User: The target is a GntR family transcriptional regulator from Rhodospirillales: MDFERKRGEALWSQIANALARDIREGVYPHDTRLPTEARLAQGYGVNRHTVRRALEELAKARIIRTEHGRGSFVAEEVLDYRIGQRPRFSEWVRGHNRTPLGDILMLEETALDTLPEATAAAEALRLAPAQPVILLERIGSADSTPISLSRHIFPARALPGLLEALRHSGSITAALAALGIADYTRKWTRVCARQPDAREARLLRMARSDALLATESLNIAEGGAPIEFGLSIYPAPRVQLVFEP

The starting minibinder is: SSSSGGGSSAKIKKKIRRLLFKIVEALYLKIMRLREQLQENYDKNFNPKKAEFLKKQIKKAVKLKKKAQKIALSL

Computed backbone of the complex, before any changes:
Amino acid sequence: MDFERKRGEALWSQIANALARDIREGVYPHDTRLPTEARLAQGYGVNRHTVRRALEELAKARIIRTEHGRGSFVAEEVLDYRIGQRPRFSEWVRGHNRTPLGDILMLEETALDTLPEATAAAEALRLAPAQPVILLERIGSADSTPISLSRHIFPARALPGLLEALRHSGSITAALAALGIADYTRKWTRVCARQPDAREARLLRMARSDALLATESLNIAEGGAPIEFGLSIYPAPRVQLVFEP
Amino acid sequence: SSSSGGGSSAKIKKKIRRLLFKIVEALYLKIMRLREQLQENYDKNFNPKKAEFLKKQIKKAVKLKKKAQKIALSL
Repeated sequence: MDFERKRGEALWSQIANALARDIREGVYPHDTRLPTEARLAQGYGVNRHTVRRALEELAKARIIRTEHGRGSFVAEEVLDYRIGQRPRFSEWVRGHNRTPLGDILMLEETALDTLPEATAAAEALRLAPAQPVILLERIGSADSTPISLSRHIFPARALPGLLEALRHSGSITAALAALGIADYTRKWTRVCARQPDAREARLLRMARSDALLATESLNIAEGGAPIEFGLSIYPAPRVQLVFEP
Repeated sequence: SSSSGGGSSAKIKKKIRRLLFKIVEALYLKIMRLREQLQENYDKNFNPKKAEFLKKQIKKAVKLKKKAQKIALSL
């Protein structure tokens, strides 16, 4: 890569802009180590002092952080994910649903009986098999590392407008609040351990032989009406579930 | 062959939405693999031309994933 001095722009500034663009365009995920100064200099075709100057400016702008002896890292994304800081199961449930939707793998309204969870979800949500539900499937990540794969199933008729709210909201909690449902609670959570199948292992970047934590859950509105049946999996080597008394 | 659930246009939209979400999943995985390959190139036997190729492939895949997801969510 050839960077030459443009009119009115220093070479280090051009390098800083190029690196910031690569970060913004997803080449280097948040909270990951950047290549060394030597590798960046080699790749850009510039001396190391030019790269060091560019990195110093990106650190000042808080686009990266420098850790002495460990190199430079893309700045962390601020996550609104909470584990165990509030002592109630309801707060844990709200913590999960307050996170950004992440990588959405499916969002649609469909008949409940077309889903693999049909039997369990029909029982939990008190729905007949052909009833319409909204399915949201998403990957949650921390520091660009996948930490959860979740399937959320909502009764479509009882929650009119939820599909549209999910299209435009940043989180499940925000979408439910847009429908006037702000104070829902977790009625129960079941937790099991198992091994992932091939798809789950690829999506969560885990070995087929690793354990995952699988949760099944029911959320209810005030008055006890079921509003969400959830299935989530977490790679056990990287994630622990915290429940406080 | 019962068609009480909706018209032909709605069924086509549903198929397209599901296809687009499968493309999103495939691109998510492709981006993960490409990022791993880029990191490996920086760590072992660094090749600057390969790095530039991998960076271009990552940018293209990220852009395509965002576009596919936006369209899928609109259907």

Expert: All structures and binding effects here are predictions from assessing modelled interfaces, not measurements.

User: Classify the effect of the binder edits E25W and F46Y on binding as increased, decreased or unchanged.

Expert: Decreased, and sharply, in the prediction. W25 lies against target L105, R199 and L203 but gives up the glutamate's salt bridge to R199. Y46 gains a hydrogen bond to the backbone of target R39 and leaves G43. The lost charge pair may be the cost, though neither edit is isolated.

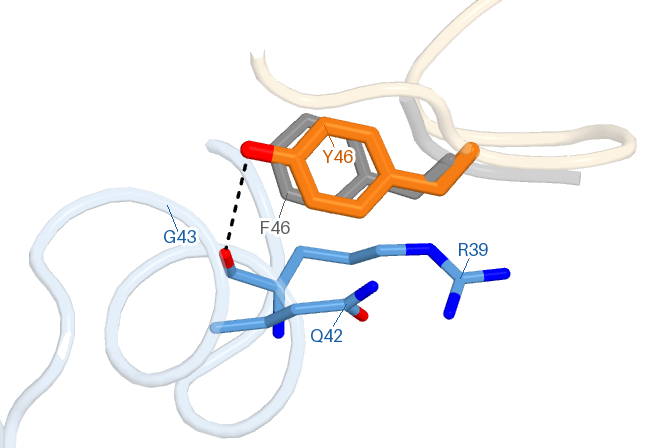
F46Y by target R39, Q42 and G43, with the old binder overlaid on the new pose, the old side chain gray, the new orange and target residues blue. The close-ups each come from a single predicted structure, whose polar contacts are dashed; the text follows the consensus of the predictions, so the two can differ.

User: With E25V and M32N, would the binder lose grip?

Expert: Yes, its predicted grip loosens greatly. V25 touches only target L105, with no bridge to R199, and the shorter, polar N32 hardly reaches target R205, where methionine rests. The starting design remains the parent sequence.

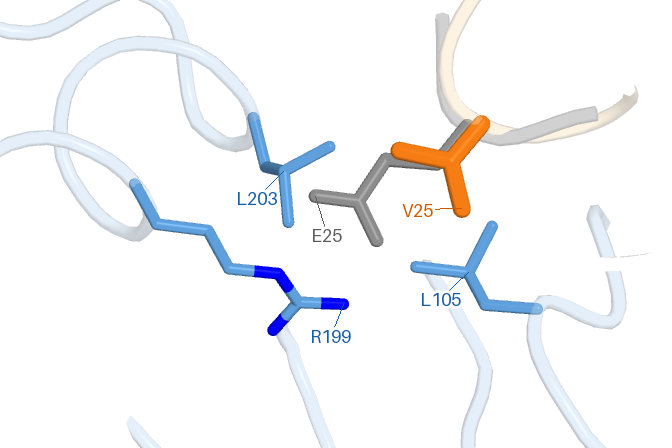
E25V beside target L105, R199 and L203.

User: Would binding suffer with Y28W and L29F?

Expert: Yes, it is expected to suffer. W28 keeps target I139 and L203 and adds P146, but loses D103 and the tyrosine's hydrogen bond to the L203 backbone. F29 retains target R202 but not L203. Larger rings seem a poor trade here.

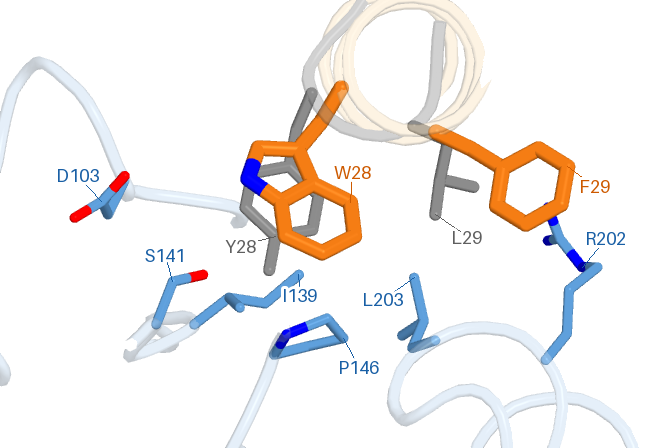
Y28W and L29F among target D103, I139, P146, R202 and L203.

User: Is the design with E25W and V62H predicted to bind more strongly?

Expert: No, it is predicted to bind far more weakly. In the parent sequence, binder E25 pairs with target R199, while V62 only grazes the target's E25. Neither new side chain can be placed reliably, so their contacts offer no explanation.

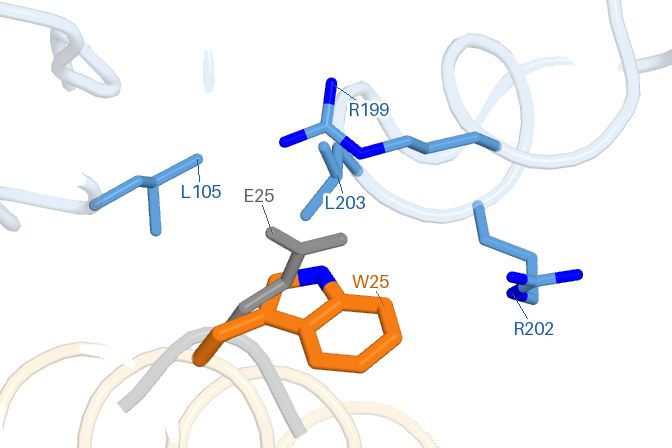
E25W with target L105, R199, R202 and L203.

User: Do E52D and L75F leave binding increased, decreased or unchanged?

Expert: Essentially unchanged, as modelled. The shorter D52 nearly lets go of target M1, while F75 gains a hydrogen bond to target R167 through its backbone, which needs no aromatic ring. Neither edit is kept.

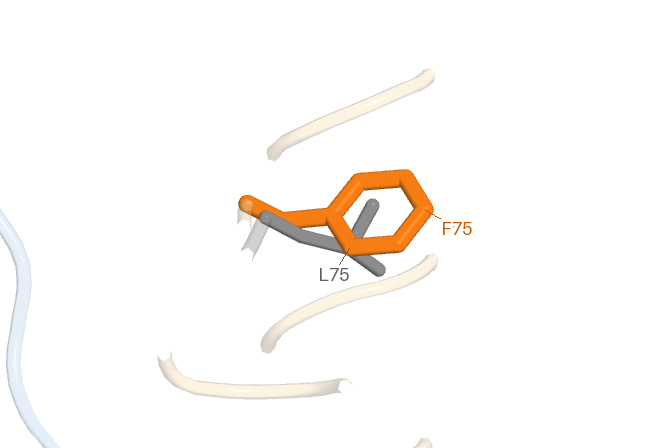
L75F, with no target residue near enough to draw.

User: Would L29V with L75A loosen the binder's grip?

Expert: No, the computed grip stays about the same. V29 withdraws from target R202 and L203, and A75, like leucine, only brushes target R167. The packing of binder L29 therefore looks dispensable.

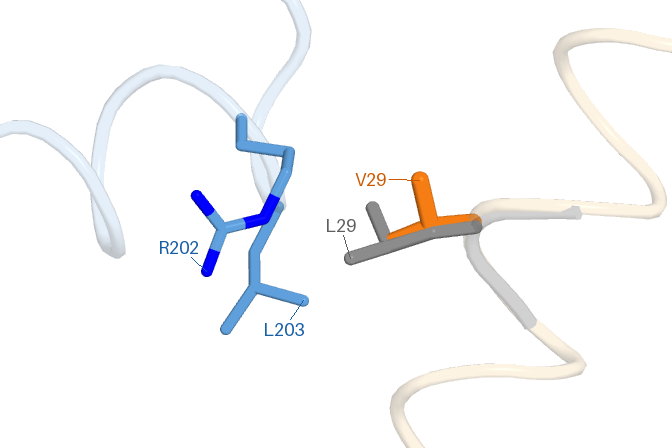
L29V near target R202 and L203.

User: If R35K and L73I were made, would binding suffer?

Expert: No, predicted binding improves, and this design becomes the parent sequence. K35 stays on target P29 but drops the hydrogen bond to the G26 backbone. I73 keeps target I104 and its backbone bond to R167, while shifting its packing from L107 to R167. Isoleucine's branching may fit better there, but either edit could be responsible.

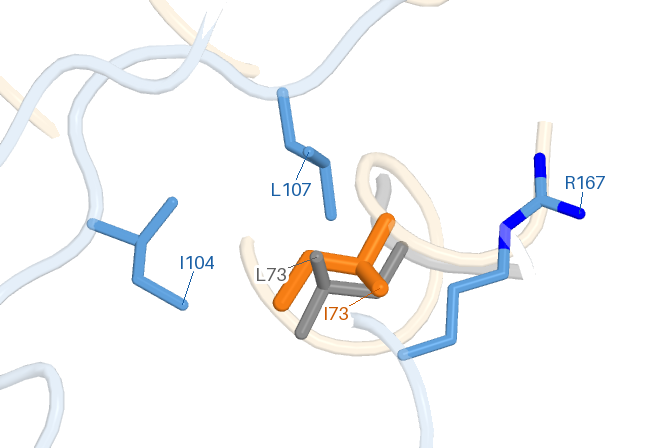
L73I with target I104, L107 and R167.

User: Are F21V and Q69L predicted to strengthen binding?

Expert: No, they are predicted to weaken it greatly. F21 spans the target strand from I104 to L107, whereas the small valine reaches only M106. L69 still touches target I104 but cannot hydrogen-bond to its backbone as glutamine does. Binder I73 also loses its bond to target R167.

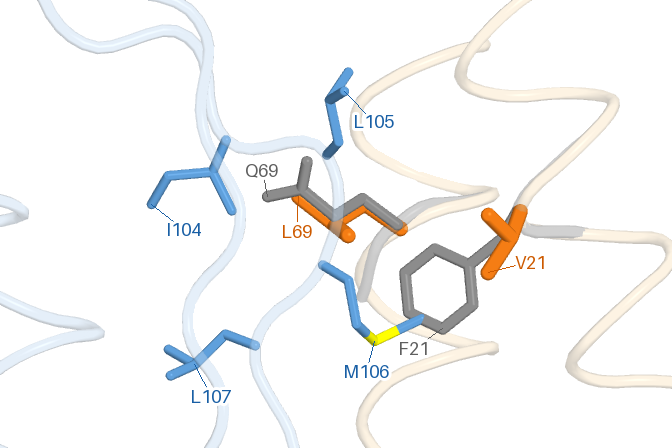
F21V and Q69L along target I104 to L107, with the old binder overlaid on the new pose.

User: How would you classify the effect of F21M and E52R?

Expert: Predicted binding is about unchanged. M21 covers target L105 and M106, less than the ring does, suggesting that a long, flexible hydrophobic chain can suffice. R52 leaves target M1 and finds no lasting partner. The parent sequence stands.

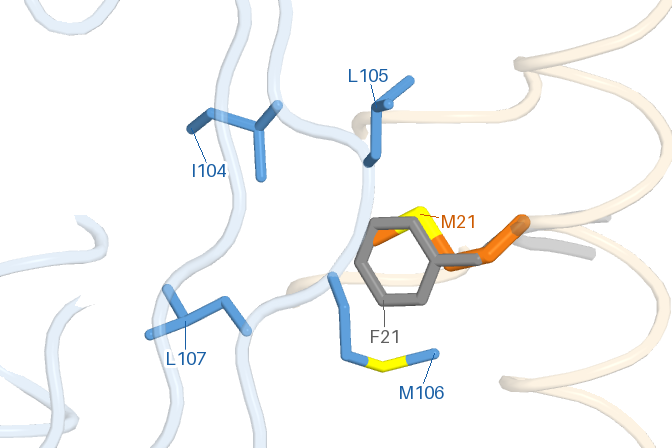
F21M against target I104 to L107.

User: Would a design with E25V and L29Y lose grip?

Expert: Yes, its modelled grip loosens greatly. Neither new residue holds a stable contact, where the old pair engages target R199, R202 and L203. The binder shifts, and its R17 and R18 lose their salt bridges to target E108. Every design replacing binder E25 fares far worse, which implicates that glutamate, although each carries a second edit.

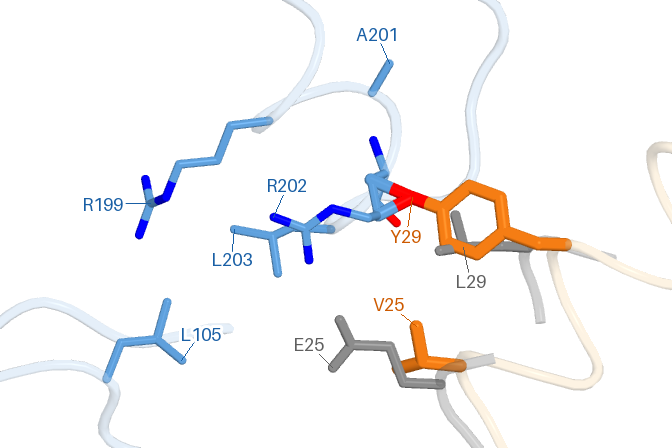
E25V and L29Y near target L105, R199, R202 and L203.

User: Would Y28H and I73V hurt binding?

Expert: Yes, binding is predicted to suffer. H28 keeps target I139, L203 and the backbone hydrogen bond, trading D103 for P146. V73 keeps all of isoleucine's partners. Smaller side chains may fill these sites less well, but the contacts do not clearly explain the drop.

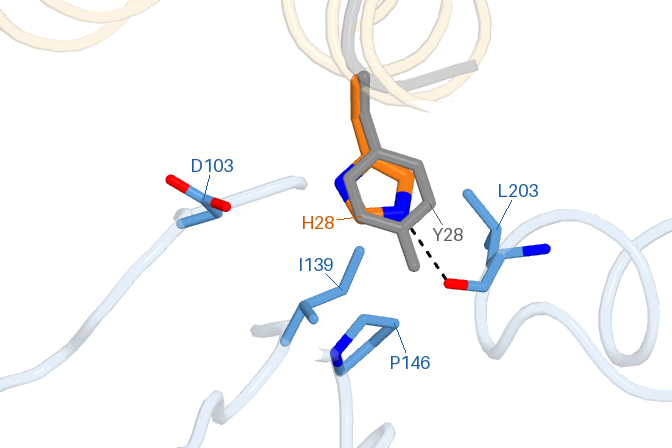
Y28H among target D103, I139, P146 and L203.

User: Is stronger binding expected with R17E and R18G?

Expert: No, much weaker binding is expected. Both arginines form salt bridges with target E108. E17 pairs with target R167 instead, and G18 has no lasting contact. New contacts from binder K14, L38 and Q69 apparently cannot compensate, and glycine may also destabilize the first helix.

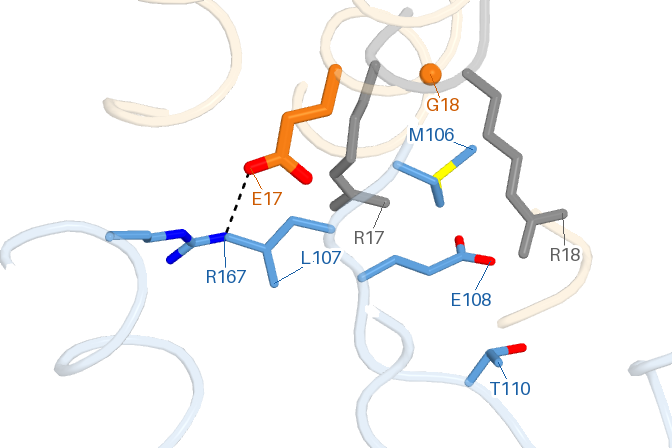
R17E and R18G near target M106, L107, E108, T110 and R167.

User: Is binding increased, decreased or unchanged with Y28E and L38E?

Expert: Decreased, by prediction. E28 only skims target I139 and L203, a hydrophobic patch that probably suits a ring better than a charge. E38 loses leucine's faint touch on target V27 and Y28. The binder moves, and its Y42 loses a hydrogen bond to target Y28.

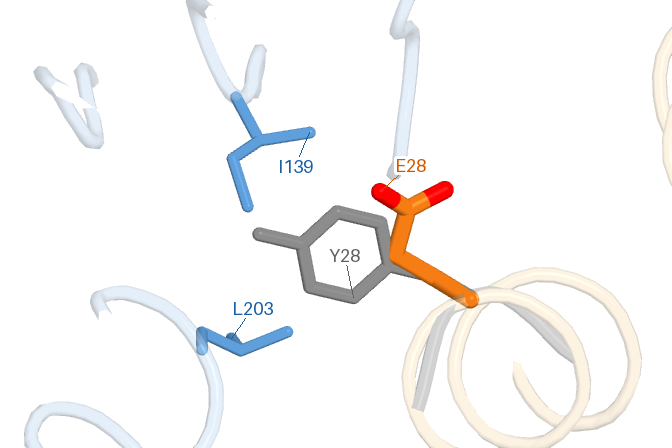
Y28E by target I139 and L203, with the old binder overlaid on the new pose.

User: If L29D and D43M were made, would the binder lose grip?

Expert: No, its predicted grip tightens, and both edits join the parent sequence. D29 stays against target R202 and gains a salt bridge to R205. Where D43 hardly meets target R39, M43 lies across R33, L34 and P35 and bonds to R39 through its backbone. Binder E25 also gains a bridge to target R202. Both charge pairing and added packing plausibly help.

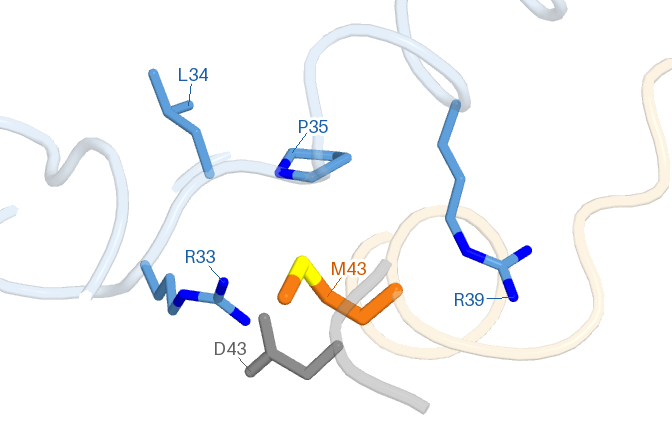
D43M with target R33, L34, P35 and R39.

User: Would binding suffer with K35Q and S74R?

Expert: Yes, severely, in the prediction. In this parent sequence, K35 bonds to the backbone of target E25 and touches G26; Q35 bonds to the backbone of target G26 and touches P29. R74, like serine, just grazes target R167. Losses elsewhere may matter more: binder D29, L38 and M43 part from target R205, V27 and R33, respectively.

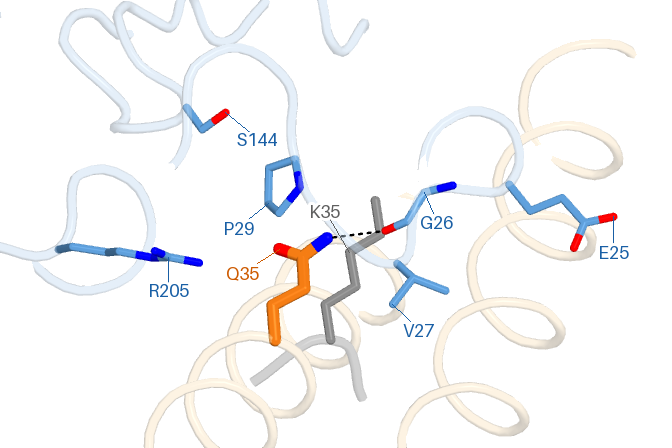
K35Q near target E25, G26, V27, P29 and R205.

User: Is the design with E36D and S74M predicted to bind more strongly?

Expert: No, it appears comparable. D36 preserves the glutamate's salt bridge to target R205, and M74 settles against target R167. Binder D29 loses its bridge to target R205, so gain and loss may cancel. Neither edit is carried forward.

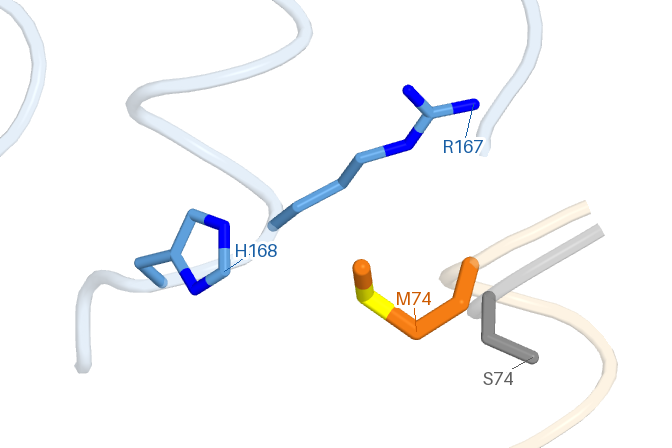
S74M beside target R167 and H168.

User: Classify the effect of K14L and F21E.

Expert: Predicted binding is greatly decreased. L14 loses only slight contact with target E108 and T110. E21 abandons the ring's packing along target I104 to L107 and puts a negative charge near E108, which is probably the larger cost.

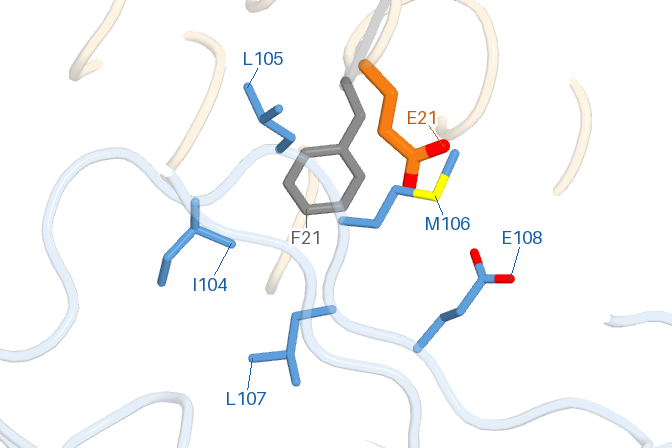
F21E beside target I104 to E108.

User: Which design is best overall?

Expert: The design carrying L29D, R35K, D43M and L73I has a confidently modelled interface and is predicted to bind far better than the start: SSSSGGGSSAKIKKKIRRLLFKIVEALYDKIMRLKEQLQENYMKNFNPKKAEFLKKQIKKAVKLKKKAQKIAISL

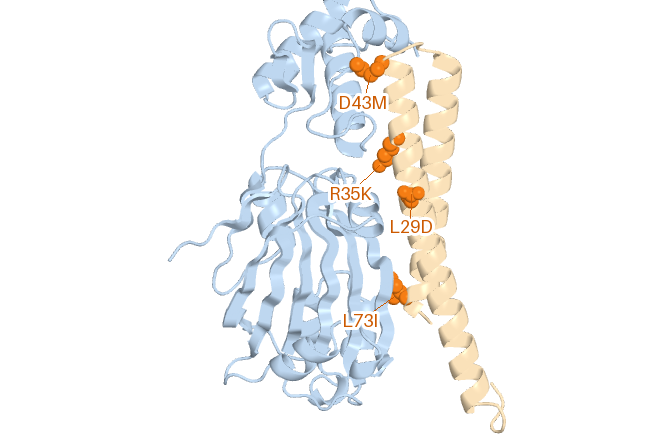
The final complex, with the target pale blue, the binder pale orange and changed side chains as orange spheres.

User: What does this target want from a binder?

Expert: Since the edits come in pairs, individual roles are inferred. On the binder's first helix, the predictions favor arginines at 17 and 18 facing target E108, phenylalanine or methionine at 21 over the target's I104 to L107 strand, and tyrosine at 28 against target I139 and L203. Acidic residues at 25, 29 and 36 suit the target's R199, R202 and R205. Lysine at 35 and methionine at 43 are favored against the target's loop residues around G26 and P35.

On the second helix, the best design keeps lysines at 55 and 65 paired with target D22 and D103, glutamine at 69 bonded to the backbone of target I104, and isoleucine at 73 against target I104 and R167. Binder positions 52 and 75 appear tolerant.

The predictions argue against replacing binder E25 with a hydrophobic residue, removing the arginine pair, making position 21 small or acidic, or exchanging binder Y28 for tryptophan, histidine or glutamate.